The target is a bacterial abasic site processing protein, with the sequence: MCGRYSFAPDLKIVNEHYDISVNDDDLTPNYNCAPSQLLPVITNDKSISFNFFRWGLIPFWAKDISIGNKLINARSETILEKPSFRNAFRQRRCLVPADAFYEWKQEVKEKIPYRIFLKNQNIFSMAGIWEKCKLPNGETIFSFAIITTQPNTLMTKIHNRMPVILDKKGEDLWINNTDEKELTNLLKPFPAEQMTAYRISNLVNSPRNNSPKIIEPIADNSLFN

The starting binder is a nanobody, with the sequence: QVQLQESGGGLVQAGGSLRLSCAASGRTSDIILMAWFRQTPGKEREFVAAIEWNRGRTLYADSVKGRLTISRGNAKNTVSLQMNVLKPDDTAVYYCAAGSGPHILSKPYWGQGTQVTVSS

Structure prediction before any mutation:
């Protein structure tokens, strides 16, 4: 399950990668993107900037936002079978920008956090789906979920799931293509040899921490592991 | 195996500058991160600065931000730490560290350290 990531890039890199214009007021560095936050996404409609959606998908039929706490991920293997996800997969897709994601490796007495990122690429997109819900109080909520898949050979050493990560061609297809078979073919694990990870401190555990200290490598005997 | 050799330590007056260098040799193709740490007697090693090898992203401890600069050296597989406006509190043994591995980083490689002493 992907429950945390970071998006704290240089704005020049963001604008070049997505071919959009974003200014400093639109993006604040976030070293600890967490569920329930309003986070930048690029939707499959025509947009000249990022949209900020709540992480945790709220189905259109929901009576309140609490169901979103359970719907932060959509499993690629069942996404077309789940009522909460299947129409969004077909009609409401988004890119979820990140510069790394976090996962905790379960050890005997503790969970060890790792920062996982692409070796040769500053930012990447995770595949997402989104939803618009009008609540009974009249409030309209836009929300998203991150699609997950089976782990590659790097991720099997850390966790049993990973986010779907798209390359540049995959980003374009995910946003612009409507062919269900081609979209489903994008939901594969990203190549392990293009990814890497290192151990970080437990500062990441509290979602209230948003500091570059989160991504500092640890100096003990397990440094870079 | 990766071997790391630091150089450039020494004695300097407060407000002065030093440049540390770290050269990596051996099996360097899998280096993904290089870092500087420092240690004073009786304390744990303290993070100073890091550079992501291919992405170029740099990171600094708050105590050194704006005074120290990590960069790739001119020679392949070399990093430098430019240290400006040095304070007596910067006195420590400075260690170069490298994270290397095809996937999850193996246990880090360390240099032997170089002493930096800042006189008041």
């Amino acid at each position: 399950m992907c429950g945390r990531y970071s998006f704290a890039p240089d704005l020049k890199i963001v604008n070049e990668h997505y071919d959009i214009s974003v200014n400093d007021d639109d993006l604040t560095p976030n070293y600890n993107c967490a569920p329930s936050q309003l986070l930048p996404v690029i939707t499959n409609d025509k947009s000249i900037s990022f949209n900020f959606f709540r992480w945790g998908l709220i189905p259109f039929w929901a009576k309140d936002i609490s169901i979103g706490n359970k719907l932060i991920n959509a499993r690629s293997e069942t996404i077309l079978e789940k009522p909460s996800f299947r129409n969004a997969f077909r009609q409401r897709r988004c890119l979820v920008p990140a510069d790394a994601f976090y996962e905790w490796k379960q050890e005997v007495k503790e969970k060890i956090p790792y920062r996982i990122f692409l070796k040769n690429q500053n930012i990447f997109s995770m595949a997402g789906i989104w939803e618009k819900c009008k609540l009974p109080n009249g409030e309209t909520i836009f929300s998203f979920a991150i699609i997950t898949t089976q782990p590659n050979t790097l991720m099997t050493k850390i966790h049993n799931r990973m986010p779907v990560i798209l390359d540049k061609k995959g980003e374009d297809l995910w946003i612009n293509n409507t062919d269900e078979k081609e979209l489903t073919n994008l939901l594969k694990p990203f190549p392990a040899e293009q990814m890497t990870a290192y151990r970080i401190s437990n500062l990441v555990n509290s979602p209230r921490n948003n500091s570059p200290k989160i991504i500092e490598p640890i100096a003990d005997n397990s440094l870079f592991n | 195996q990766v071997q790391l050799q630091e150089s450039g330590g020494g004695l300097v007056q407060a407000g002065g500058s030093l440049r540390l260098s770290c050269a990596a040799s051996g099996r360097t193709s899998d280096i993904i991160l290089m870092a500087w740490f420092r240690q004073t007697p009786g304390k744990e090693r303290e993070f100073v600065a890091a550079i992501e090898w291919n992405r170029g992203r740099t990171l600094y401890a708050d105590s050194v931000k704006g005074r120290l600069t990590i960069s790739r050296g001119n020679a392949k597989n070399t990093v430098s730490l430019q240290m400006n406006v040095l304070k007596p509190d910067d006195t420590a043994v400075y260690y170069c560290a490298a994270g290397s591995g095809p996937h999850i980083l193996s246990k880090p490689y360390w240099g032997q350290g170089t002493q930096v002493t800042v006189s008041s």

Residues are numbered sequentially along each chain, not by an antibody scheme. Nothing here has been assayed; all structures and effects on binding are computed.

The site spans strands, short helical stretches and loops of the target. The binder's CDR2 meets a polar region, where Glu52 forms a salt bridge with target Arg115 and Arg57 forms another with target Asp99. CDR3 lies against target Leu154, Lys157, Ile158, Ala197 and Tyr198. Residues from CDR1, CDR2 and the framework cover the target segment from Ile215 to Ala219. Each variant is built on the best design so far, called the baseline, and compared with it.

Replacing leucine 59 with arginine, in CDR2, gives a large predicted loss in affinity. The leucine packs against target Ile215 and Glu216. Arginine might seem a natural partner for the glutamate, but the variant has no reliable modelled pose. A plausible inference is that this position suits a compact, nonpolar side chain better than a long, charged one. The leucine stays.

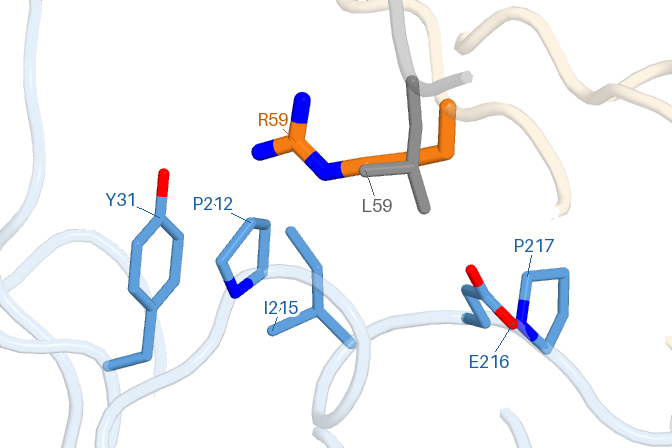
Leucine 59 to arginine near target Ile215, Glu216 and Pro217, with the old side chain gray, the new one orange and target residues blue. Here and below, any dashes link polar atoms that lie close in one sampled model; a bond that most other predictions lack is treated as absent in the text.

Changing leucine 105 to proline, in CDR3, is predicted to benefit binding. The leucine rests on target Ala197 and Tyr198, whereas the proline rests on target Tyr114. Elsewhere, binder Ala50 gains contact with target Pro217, binder Arg55 gains a hydrogen bond to the backbone of target Asn122, and binder His103 leaves target Leu154. Proline restricts the backbone and sits well against aromatic rings, so it may settle the loop in a better position. This variant becomes the baseline.

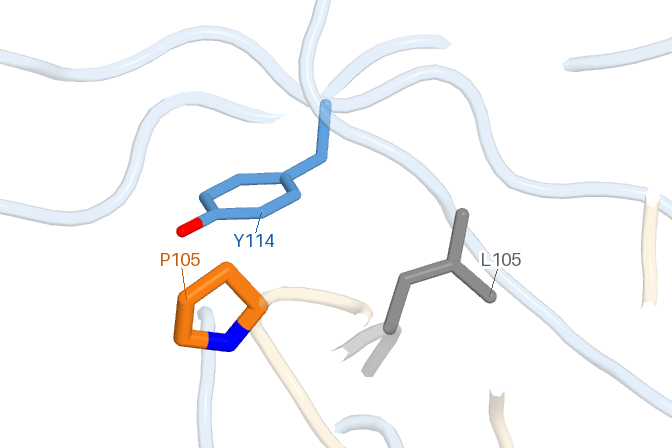
Leucine 105 to proline beside target Tyr114, with the old binder laid onto the new pose.

Proline 108 to asparagine, further along CDR3, is predicted to make a better binder than the baseline. Both residues pack against target Asp220, and the only new contact is between binder Ile32 and target Phe117. A polar, more flexible residue may suit the acidic neighbor, but the contacts do not clearly explain the gain. Asn108 joins Pro105 in the baseline.

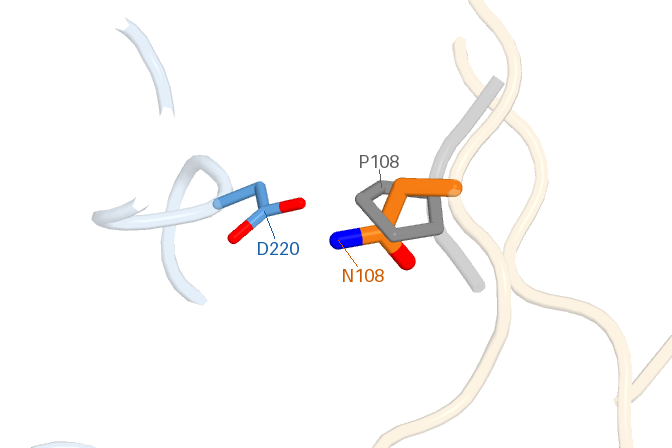
Proline 108 to asparagine beside target Asp220.

With leucine 33 changed to isoleucine, in CDR1, the binder is expected to bind much less avidly. Either side chain packs on target Tyr198 and Pro217, so the contacts leave the loss unexplained. Isoleucine has the same atoms as leucine but branches closer to the backbone, and that shape may fit poorly between the two rings. The replacement is discarded.

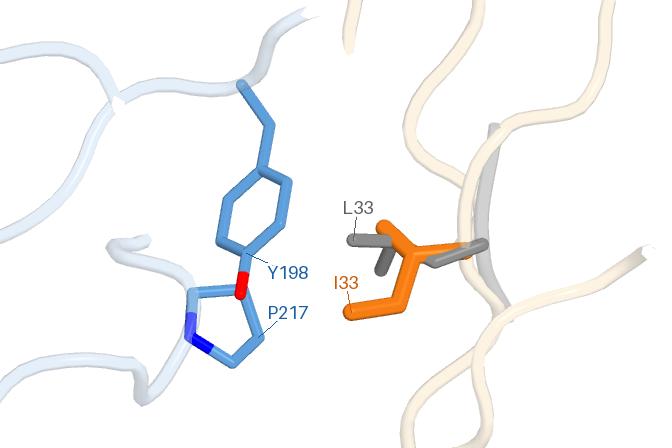
Leucine 33 to isoleucine beside target Tyr198 and Pro217.

The replacement of isoleucine 32 with threonine, also in CDR1, is expected to weaken the complex. The isoleucine packs on target Phe117 and Thr196. Threonine keeps the contact with Thr196 and adds a hydrogen bond to it, but no longer reaches Phe117. A new hydrogen bond must pay for the water it displaces, and here it apparently fails to make up for the lost nonpolar packing. Ile32 is retained.

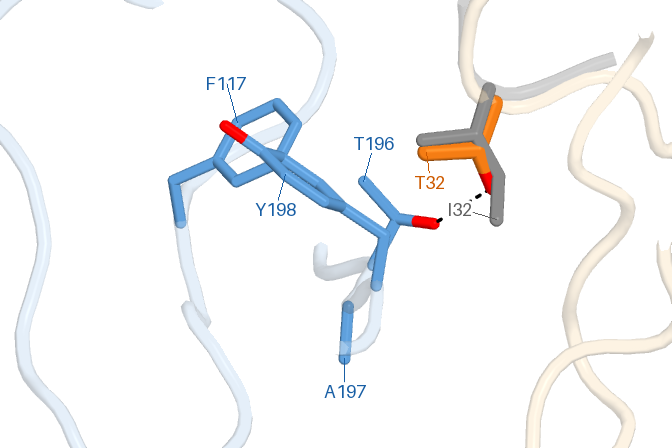
Isoleucine 32 to threonine near target Phe117, Thr196, Ala197 and Tyr198.

The isoleucine 104 to aspartate variant, in CDR3, is predicted to bind far less tightly than the baseline. Ile104 nestles among target Tyr114, Leu154, Lys157 and Ile158, a largely hydrophobic cluster. Aspartate makes no lasting contact with the target, even with a lysine available, and binder Ile32 also loses target Phe117. The likely cause is that a short, charged side chain cannot fill this space and is costly to remove from water. The baseline is unchanged.

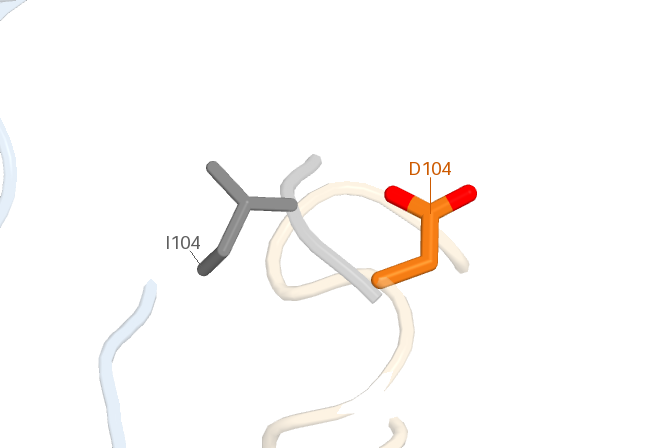
Isoleucine 104 to aspartate, with the old binder laid onto the new pose.

Leucine 59 to tyrosine, modelled against the target, shows a large loss in affinity. The leucine's packing on target Ile215 and Glu216 gives way to a complex that cannot be placed with confidence. Tyrosine is uncharged, so charge cannot account for both results at this position. Like arginine, however, it is larger and more polar than leucine, which suggests a snug, nonpolar space. Leu59 remains.

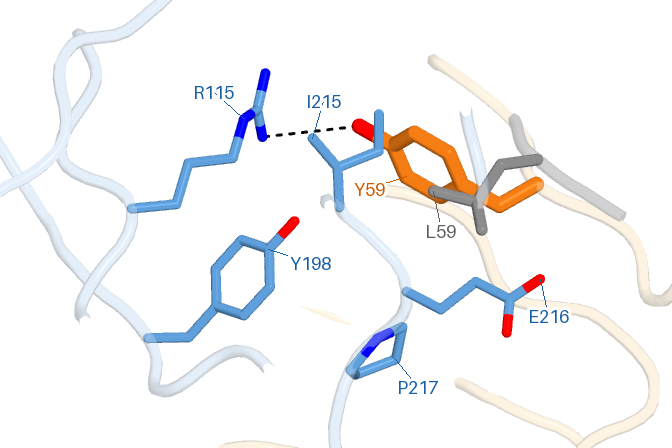
Leucine 59 to tyrosine near target Arg115, Tyr198, Ile215, Glu216 and Pro217.

Changing proline 102 to valine, in CDR3, is predicted to be detrimental to binding. The proline's backbone accepts a hydrogen bond from target Lys157, whereas valine only grazes that residue. Binder Ile32 and Glu52 both lose their packing on target Phe117. Valine has a backbone carbonyl too, so the proline ring probably matters for holding that group in position. The proline is kept.

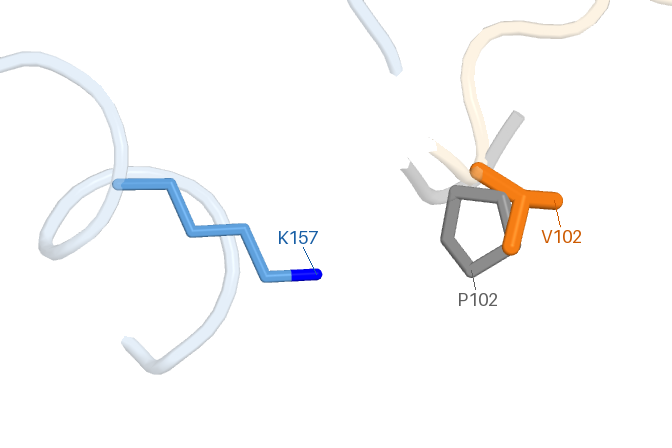
Proline 102 to valine beside target Lys157.

Asparagine 54 to histidine, in CDR2, is predicted to leave a poorer binder than the baseline. In this baseline the asparagine only brushes target Lys119 and Asn120, and histidine packs more fully on Lys119. Its binder neighbor Arg55 gains a backbone-to-backbone hydrogen bond with Lys119 but stops packing on that residue and on target Gln121. Binder Ile32 also loses target Phe117. The larger ring seems to gain its contact at the expense of its neighbors, and it is not carried forward.

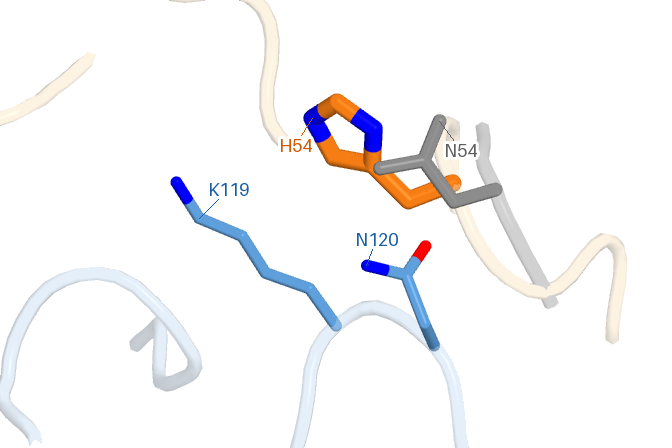
Asparagine 54 to histidine beside target Lys119 and Asn120.

With leucine 33 changed to aspartate, the binder is expected to bind far less avidly. The leucine lies against target Tyr198 and Pro217, while the variant yields no dependable pose. Those rings offer little to offset a buried negative charge. Since isoleucine also fares badly, the position appears to depend on shape as well as hydrophobicity. The baseline keeps its leucine.

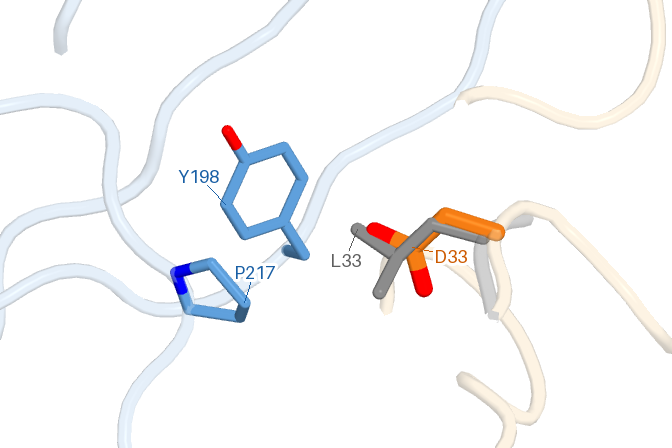
Leucine 33 to aspartate near target Tyr198 and Pro217, with the variant laid onto the earlier design's pose.

The replacement of isoleucine 104 with valine is expected to weaken the complex greatly. Valine still touches target Tyr114, Lys157 and Ile158 but falls short of Leu154, and binder Ile32 loses target Phe117. The side chain remains hydrophobic and is only one carbon smaller. Taken with the aspartate result, this suggests that the cluster needs a nonpolar residue long enough to fill it. Ile104 stays.

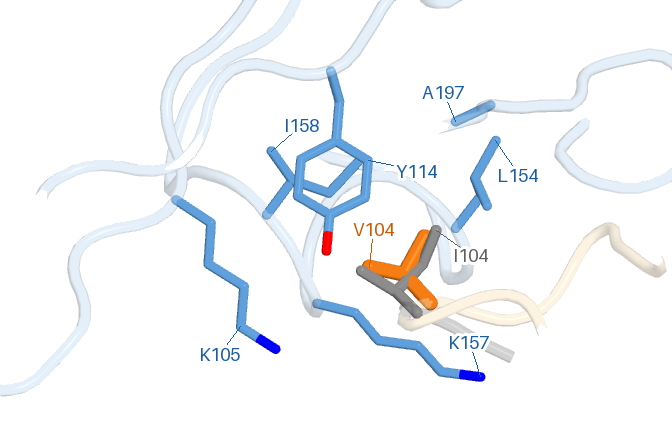
Isoleucine 104 to valine among target Tyr114, Leu154, Lys157 and Ile158.

The proline 102 to aspartate variant is predicted to bind less tightly than the baseline. The backbone hydrogen bond to target Lys157 disappears, and the aspartate forms no stable salt bridge or other contact in its place. Binder Ser106 picks up target Tyr198, but binder Ile32 and Glu52 again lose target Phe117. Two chemically different replacements thus give similar losses, which points to proline's control of the loop. Pro102 is retained.

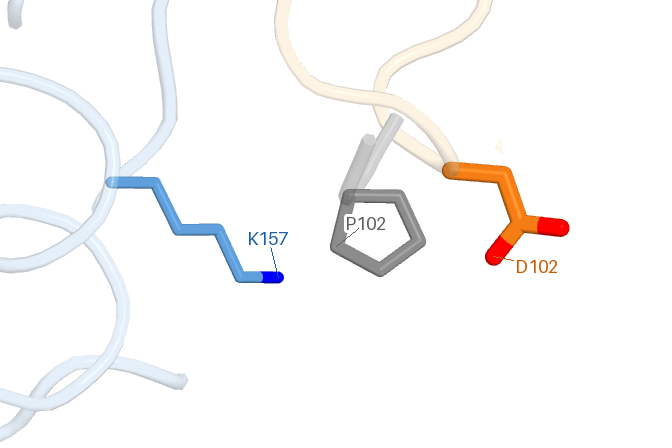
Proline 102 to aspartate near target Lys157.

Glycine 99 to tyrosine, at the start of CDR3, gives a predicted gain in affinity. Glycine has no side chain and makes no persistent contact with the target. Tyrosine packs on target Pro217 and forms a hydrogen bond to the backbone of target Ile218, with no contact lost elsewhere. It appears to fill unused space, offering a ring for the proline and a polar group for the backbone. Tyr99 enters the baseline alongside Pro105 and Asn108.

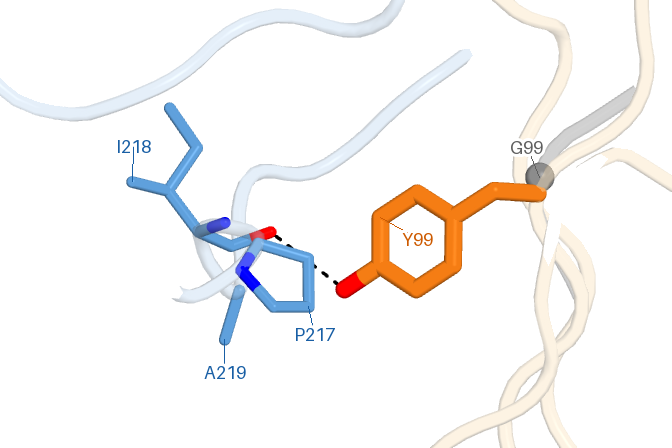
Glycine 99 to tyrosine beside target Pro217, Ile218 and Ala219.

Applied to this baseline, leucine 33 to valine is predicted to be detrimental to binding. Valine keeps target Tyr198 but no longer reaches Pro217. Binder Ile32 gains Tyr198, binder Ile104 gains target Lys105, and binder Ser106 forms a hydrogen bond to the backbone of target Arg199. Against these gains, Ile32 and Glu52 lose target Phe117, and Ile104 loses target Leu154. The interface seems to shift around the shorter side chain. All three replacements at position 33 are consistent with a need for leucine's particular reach and branching, and valine is discarded too.

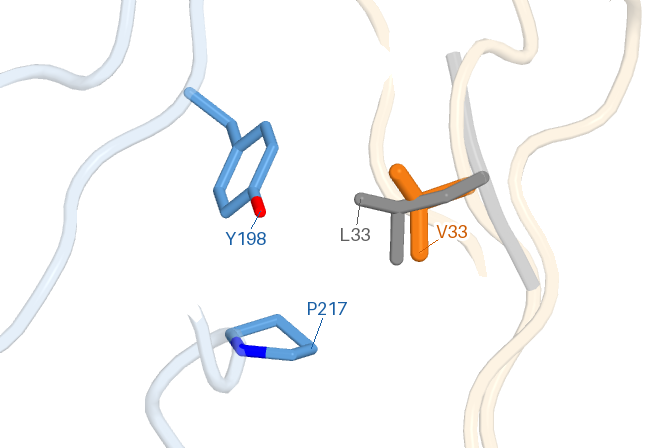
Leucine 33 to valine beside target Tyr198 and Pro217.

The best design carries leucine 105 to proline, proline 108 to asparagine and glycine 99 to tyrosine. It is predicted to bind far better than the starting nanobody, with a confidently modelled interface. Its sequence is: QVQLQESGGGLVQAGGSLRLSCAASGRTSDIILMAWFRQTPGKEREFVAAIEWNRGRTLYADSVKGRLTISRGNAKNTVSLQMNVLKPDDTAVYYCAAYSGPHIPSKNYWGQGTQVTVSS

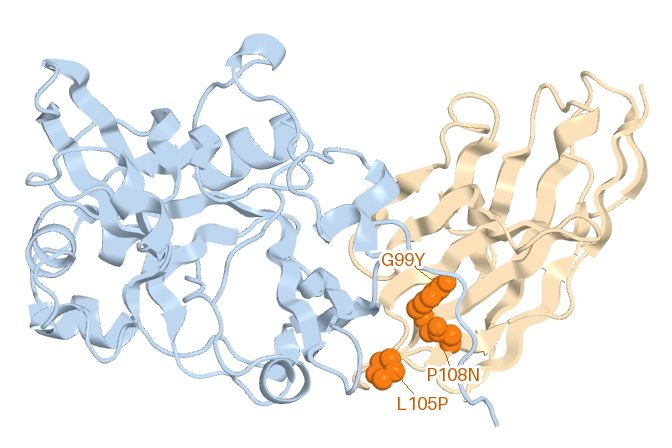
The final complex, with the target pale blue, the binder pale orange and the side chains that differ from the start as orange spheres.

The predictions favor a binder whose nonpolar side chains fit this target closely. They call for isoleucine at 104 against target Tyr114, Leu154, Lys157 and Ile158, leucine at 33 against target Tyr198 and Pro217, leucine at 59 against target Ile215 and Glu216, and isoleucine at 32 against target Phe117 and Thr196. In CDR3 they favor prolines at 102 and 105, a tyrosine at 99 that both packs and hydrogen bonds, and asparagine at 108, which ends up against target Phe224. In CDR2, Asn54 is preferred to histidine and hydrogen bonds to target Asn120 in the final model. The salt bridges of binder Glu52 and Arg57 persist, although no variant tests them.

The predictions disfavor charge at binder positions 33, 59, 102 and 104, even where an opposite charge lies nearby. They also disfavor extra bulk at 54 and 59, smaller side chains at 32, 33 and 104, and altered branching at 33. At this site, a chemically conservative replacement can still carry a large predicted cost if its shape does not fit.